Scientist: The target is an acyl-CoA dehydrogenase from Nocardioides.

Target sequence: QEAGLLDPEYQLAMLRFREEHMLSGAARRLKRGMDQGMNPGVVFSRVQDHVIASAEAHMERLVLEAFVAKIRELPEGDLRVALSLLCDLHALSVIEADRAWFMEHGRLTTQRSKSISREINSLCRKVRPLAGDLVDSLGVPHAMLRAPALVGPVG

Starting binder: SDIFFLAFFIFKILRQIVENDEDLKEFIEKIDKLIEILEEAGDGNKEKAKEKIDETFPDFPELKEDLKSFLDFSDDPQISIFASFLNRLKKYL

Structure prediction before any mutation:
């Protein structure tokens, strides 16, 4: 029995699994290269993508955890509903963007992947009225910060 | 994306540490010290963290400057993210 796509426990389990798998893979490759006496710069050139992917997975999980924690703090009402929609949209969009990886590792069937795509479309339709509300309440541009690309460090 | 930029920054720091270590044990020791530095900064002691950067990486001006700049311009969540990533990576080393 598969957990529902909108269940935060399902979403967290998917992102946690990816993170742990990628971290262990990056560490294993680094350890092997260094134990074989390879030049350290060459070792890191070979593991660059794995290190970056593991760090991205780590951060995407932390963003999801932050969404879930904030939702738990909110009383029932329109704000909690809106944040829950954005949380679900974040989680499912992250999974969809990396669907090949999840499918390769036996965590996502083709049918489930199509269900995720349909649910994202449904979530987008539900968010559309909220975009209007966000415009009406402009004085809080950071309400659009639900998209990770709009919030983050200046590197 | 902002997530990619922080991930790339983390990679660049790790690469610079690895380039200055002879083996895995030395790398792990430097990671431990970096975690301490980041935790000190996250506790609000950024100047003490900068002193620890100088002590830990005395001969590596680019690495020191990158880390100090990160401490100056990053918020507490980003510092915490870096420290937590290092702790999780270390678990598998």
């Amino acid at each position: 029995q598969e957990a529902g796509l909108l269940d935060p426990e399902y979403q967290l389990a998917m992102l946690r699994f990816r993170e742990e798998h990628m971290l262990s893979g990056a560490a294993r490759r680094l350890k092997r290269g260094m134990d074989q006496g390879m030049n350290p710069g060459v070792v890191f050139s070979r593991v660059q993508d794995h290190v970056i992917a593991s760090a991205e997975a780590h951060m995407e999980r932390l963003v999801l955890e932050a969404f879930v924690a904030k939702i738990r703090e909110l009383p029932e009402g329109d704000l909690r509903v809106a944040l829950s929609l954005l949380c679900d949209l974040h989680a499912l969009s992250v999974i969809e963007a990396d669907r090949a990886w999840f499918m390769e590792h036996g965590r996502l069937t083709t049918q489930r992947s199509k269900s995720i795509s349909r649910e994202i479309n449904s979530l987008c339709r539900k968010v559309r009225p909220l975009a209007g509300d966000l415009v009406d309440s402009l004085g809080v541009p950071h309400a659009m910060l639900r998209a990770p690309a709009l919030v983050g460090p200046v590197g | 994306s902002d997530i990619f930029f922080l991930a790339f920054f983390i990679f660049k720091i790790l690469r610079q540490i690895v380039e200055n270590d002879e083996d895995l044990k030395e790398f792990i020791e430097k990671i431990d010290k970096l975690i301490e530095i980041l935790e000190e900064a996250g506790d609000g002691n950024k100047e003490k963290a900068k002193e620890k950067i100088d002590e830990t990486f005395p001969d590596f001006p680019e690495l020191k400057e990158d880390l100090k700049s990160f401490l100056d311009f990053s918020d507490d969540p980003q510092i915490s993210i870096f420290a937590s990533f290092l702790n999780r990576l270390k678990k598998y080393l």

The structures and binding effects here are all predictions, with no binder made or measured.

What does I3K, in the binder's first helix, do?

Colleague: Predicted affinity rises. Isoleucine lies against the target's E56 and M59. Lysine keeps both contacts and adds a salt bridge to target E60, so its long, positively tipped chain probably suits this acidic patch. A few contacts elsewhere are lost, including a hydrogen bond from binder Y92 to target E20. This mutant becomes the parent sequence.

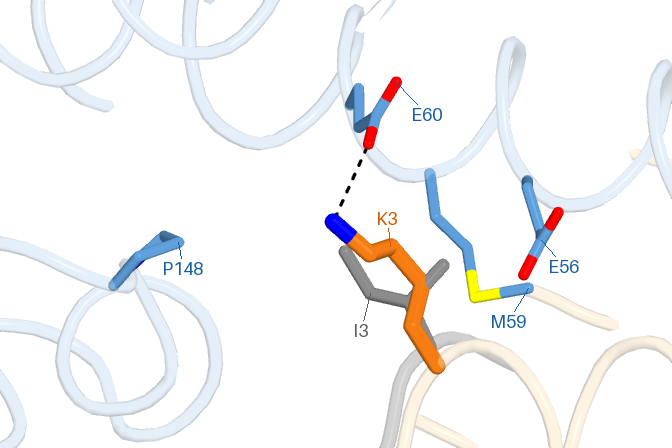
I3K beside target E56, M59 and E60, with the old side chain gray, the new one orange and target residues blue. Here and below, any dashes link polar atoms that lie close in one sampled model; some don't hold up in repeat predictions, and the text doesn't count them.

Scientist: What about F85T, in the fifth helix?

Colleague: Predicted affinity falls sharply. Phenylalanine sits among the target's L23, S54, A55 and H58, with a backbone hydrogen bond to H58. The mutant has no reliable bound arrangement, so its contacts are unknown, but small, polar threonine presumably cannot fill the ring's place.

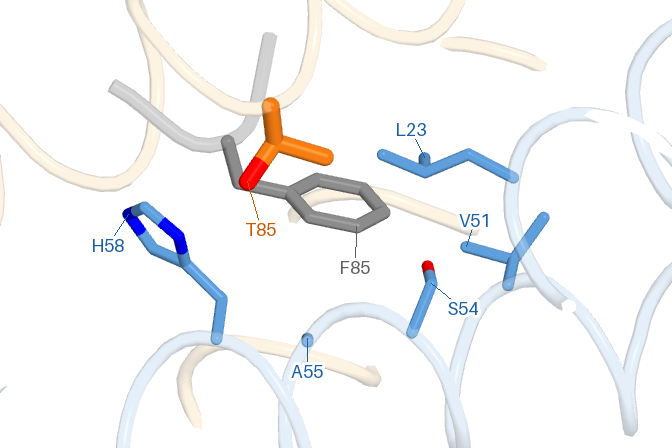
F85T with target L23, V51, S54, A55 and H58.

Scientist: And I81V, a turn earlier in that helix?

Colleague: Predicted affinity is about the same. Both side chains touch target M59, so isoleucine's extra carbon seems dispensable. The parent sequence keeps I81.

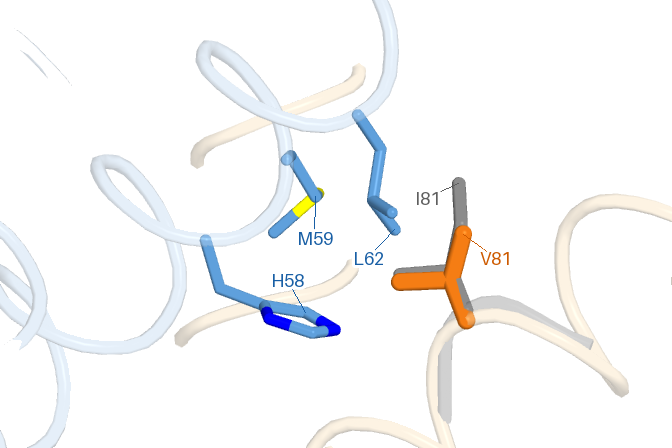
I81V near target H58, M59 and L62.

Scientist: How does D2A, at the start of the first helix, fare?

Colleague: It leaves predicted affinity essentially unchanged. Neither aspartate nor alanine makes lasting contact with the target, which may be why the charge matters little. The change is not kept.

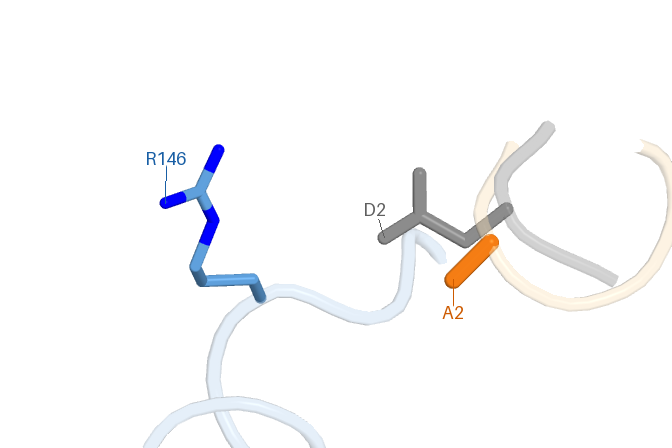
D2A shown with target R146.

Scientist: What happens with L93K, at the binder's tail?

Colleague: That mutant is expected to be a much weaker binder. Leucine rests on target A27 and has a backbone hydrogen bond with target K31. Lysine only grazes K31, and the return of binder Y92's hydrogen bond to target E20 does not compensate. Losing a nonpolar contact while bringing two positive charges together is a likely cause.

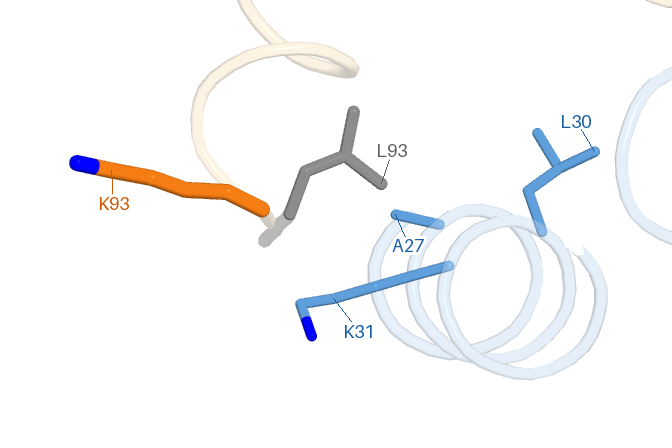
L93K alongside target A27, L30 and K31.

Scientist: And F27L, in the second helix?

Colleague: Predicted affinity decreases. In the parent sequence, the ring touches target L30, whereas leucine touches target M34. Binder V18 picks up L30, but binder F4 and A7 lose target I52, and binder F11 loses target V51. The smaller side chain may alter how the first helix sits.

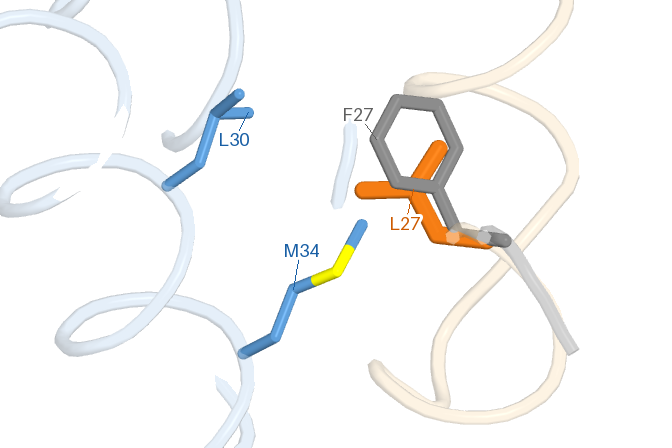
F27L with target L30 and M34.

Scientist: Back at the tail, what does L93F do?

Colleague: Predicted affinity holds roughly steady. The ring contacts the target's A27, L30 and K31, though the backbone hydrogen bond is gone. Together with the lysine mutant, this suggests that being hydrophobic matters more here than exact shape. L93 stays.

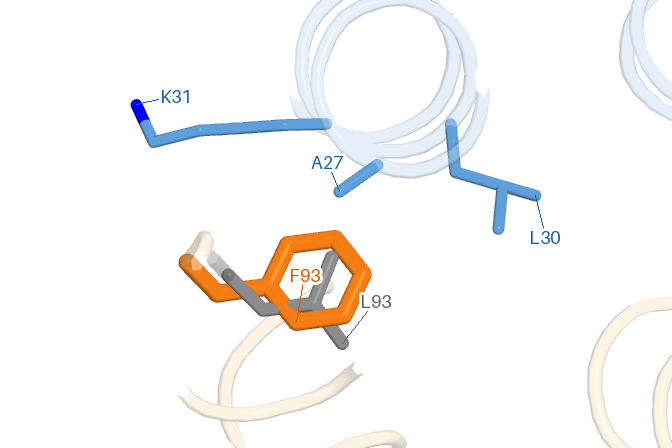
L93F beside target A27, L30 and K31.

Scientist: What about R15A, in the first helix?

Colleague: Predicted affinity falls. Alanine still touches target F44, as arginine does, so the contacts alone don't explain the drop.

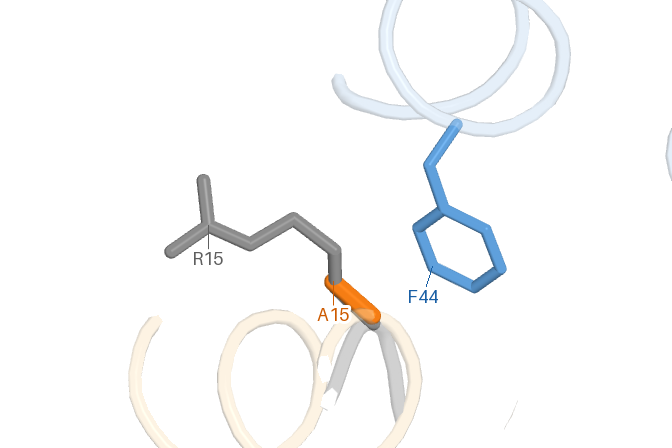
R15A next to target F44.

Scientist: How does F11Y, in the same helix, compare?

Colleague: There is little difference in predicted affinity. Tyrosine retains phenylalanine's contacts with the target's F44, Q48 and V51 and adds I52. The site appears to accept the hydroxyl without rewarding it, and the parent sequence retains F11.

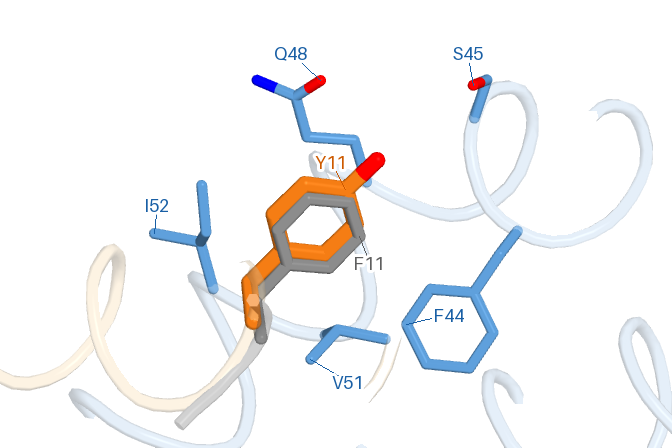
F11Y among target F44, S45, Q48, V51 and I52.

Scientist: And F4N, near the beginning of that helix?

Colleague: It is expected to be a weaker binder. Phenylalanine leans on target I52, while asparagine merely brushes target E56. A short polar amide is probably a poor cover for that hydrophobic spot.

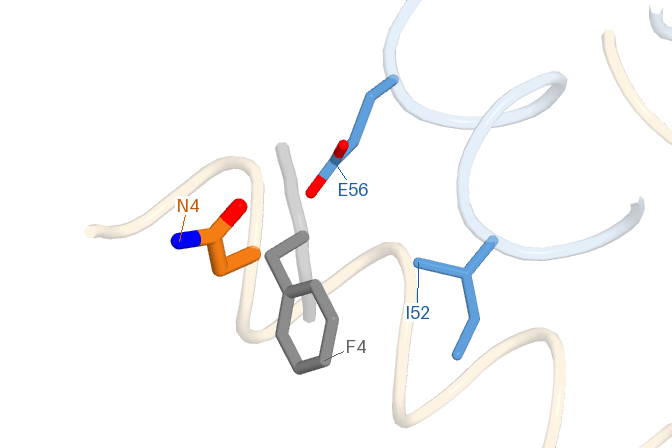
F4N with target I52 and E56.

Scientist: Returning to binder position 15, what does R15Y give?

Colleague: A decrease in predicted affinity. Tyrosine keeps the contact with target F44 and adds target G41, yet like alanine it does worse than arginine. Arginine's flexible length or charge may matter, though the contacts don't show how.

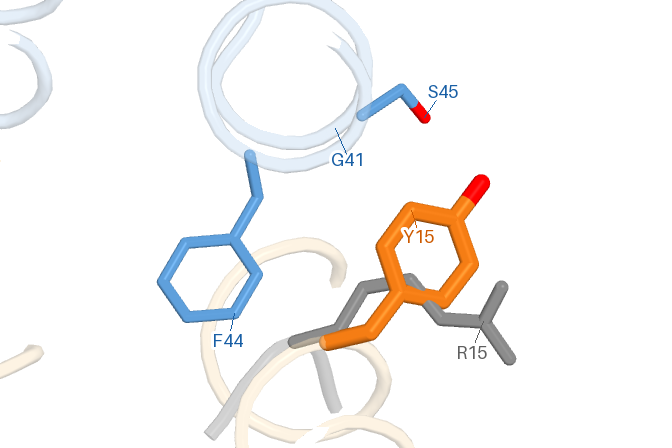
R15Y near target G41, F44 and S45.

Scientist: What is the effect of L6R, also in the first helix?

Colleague: Predicted affinity falls. Arginine meets target M59 just as leucine does, but binder I81 loses its own contact with that methionine. The longer, charged side chain may disturb the nonpolar cluster there.

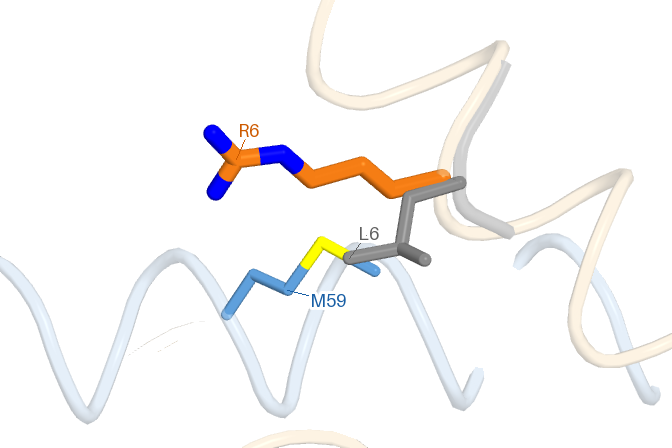
L6R beside target M59.

Scientist: And I81L, in the fifth helix?

Colleague: This mutant is expected to be a weaker binder. Leucine keeps target M59 and also reaches target L62, so an added contact is no guarantee of improvement. Isoleucine and valine both branch next to the backbone, and that shape may fit better here.

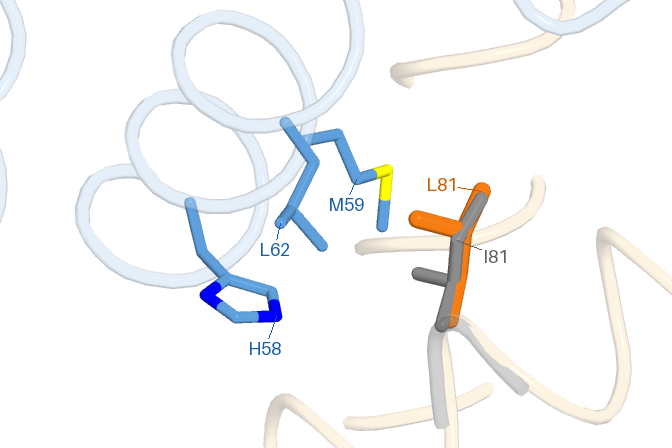
I81L with target H58, M59 and L62.

Scientist: What does L24T, in the second helix, do?

Colleague: Predicted affinity increases. Leucine lies against the target's K31 and M34. Threonine gives up M34, keeps K31 and forms both side-chain and backbone hydrogen bonds with target D35. Its hydroxyl plausibly offers that carboxylate a partner that leucine's side chain cannot. The change joins I3K in the parent sequence.

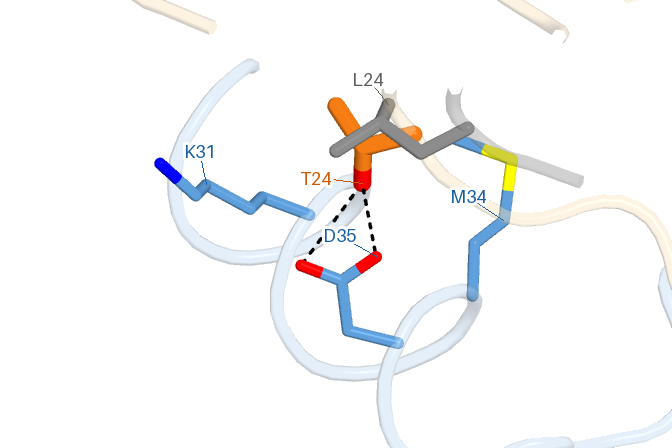
L24T alongside target K31, M34 and D35.

Scientist: How about F11R, in the first helix?

Colleague: Predicted affinity decreases. Arginine keeps target F44, reaches I52 and hydrogen-bonds to Q48, but loses the ring's packing against Q48 and V51. Binder F4 and A7 also lose target I52, and binder V18 loses target M34, although binder K3 and I81 gain contacts. Since tyrosine is tolerated, this largely nonpolar patch seems to prefer an aromatic ring to a charge.

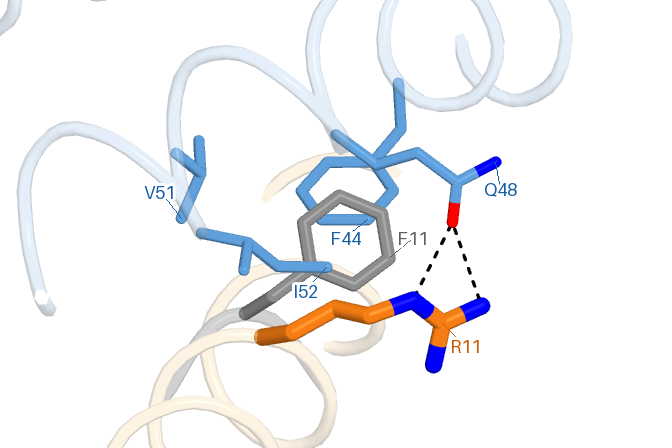
F11R among target F44, Q48, V51 and I52.

Scientist: Which design is best overall?

Colleague: The one carrying I3K and L24T. It is expected to be a much stronger binder than the starting design, and its interface is predicted with confidence.

Its sequence is: SDKFFLAFFIFKILRQIVENDEDTKEFIEKIDKLIEILEEAGDGNKEKAKEKIDETFPDFPELKEDLKSFLDFSDDPQISIFASFLNRLKKYL

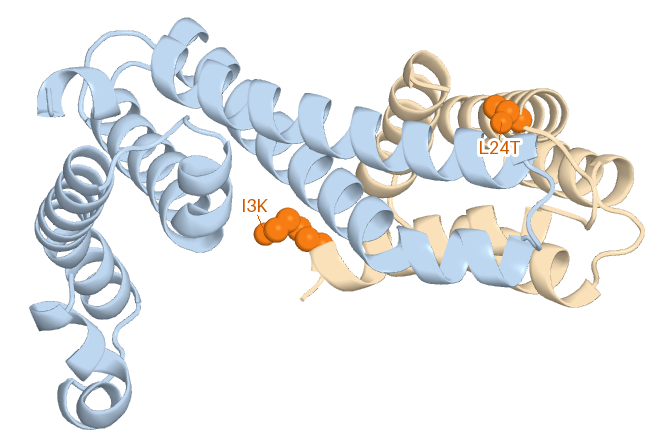
The whole final complex, with the target pale blue, the binder pale orange and the changed side chains, K3 and T24, as orange spheres.

Scientist: So what does this target want from a binder?

Colleague: The predictions favor a hydrophobic core of contacts with polar partners for the acidic residues around it. On the binder, that means aromatic rings at 85, against target L23, A55 and H58; at 11, against target F44 and V51; at 4, against target I52; and at 27, near target M34. Binder position 93 suits leucine or phenylalanine over target A27. Around target M59, leucine is favored at 6 and isoleucine or valine at 81. Among polar residues, the predictions favor lysine at 3 near target E60, threonine at 24 bonding to target D35, and arginine at 15 beside target F44.

They argue against positive charges at binder positions 6, 11 and 93, small polar replacements at 4 and 85, leucine at 27 or 81, and alanine or tyrosine at 15.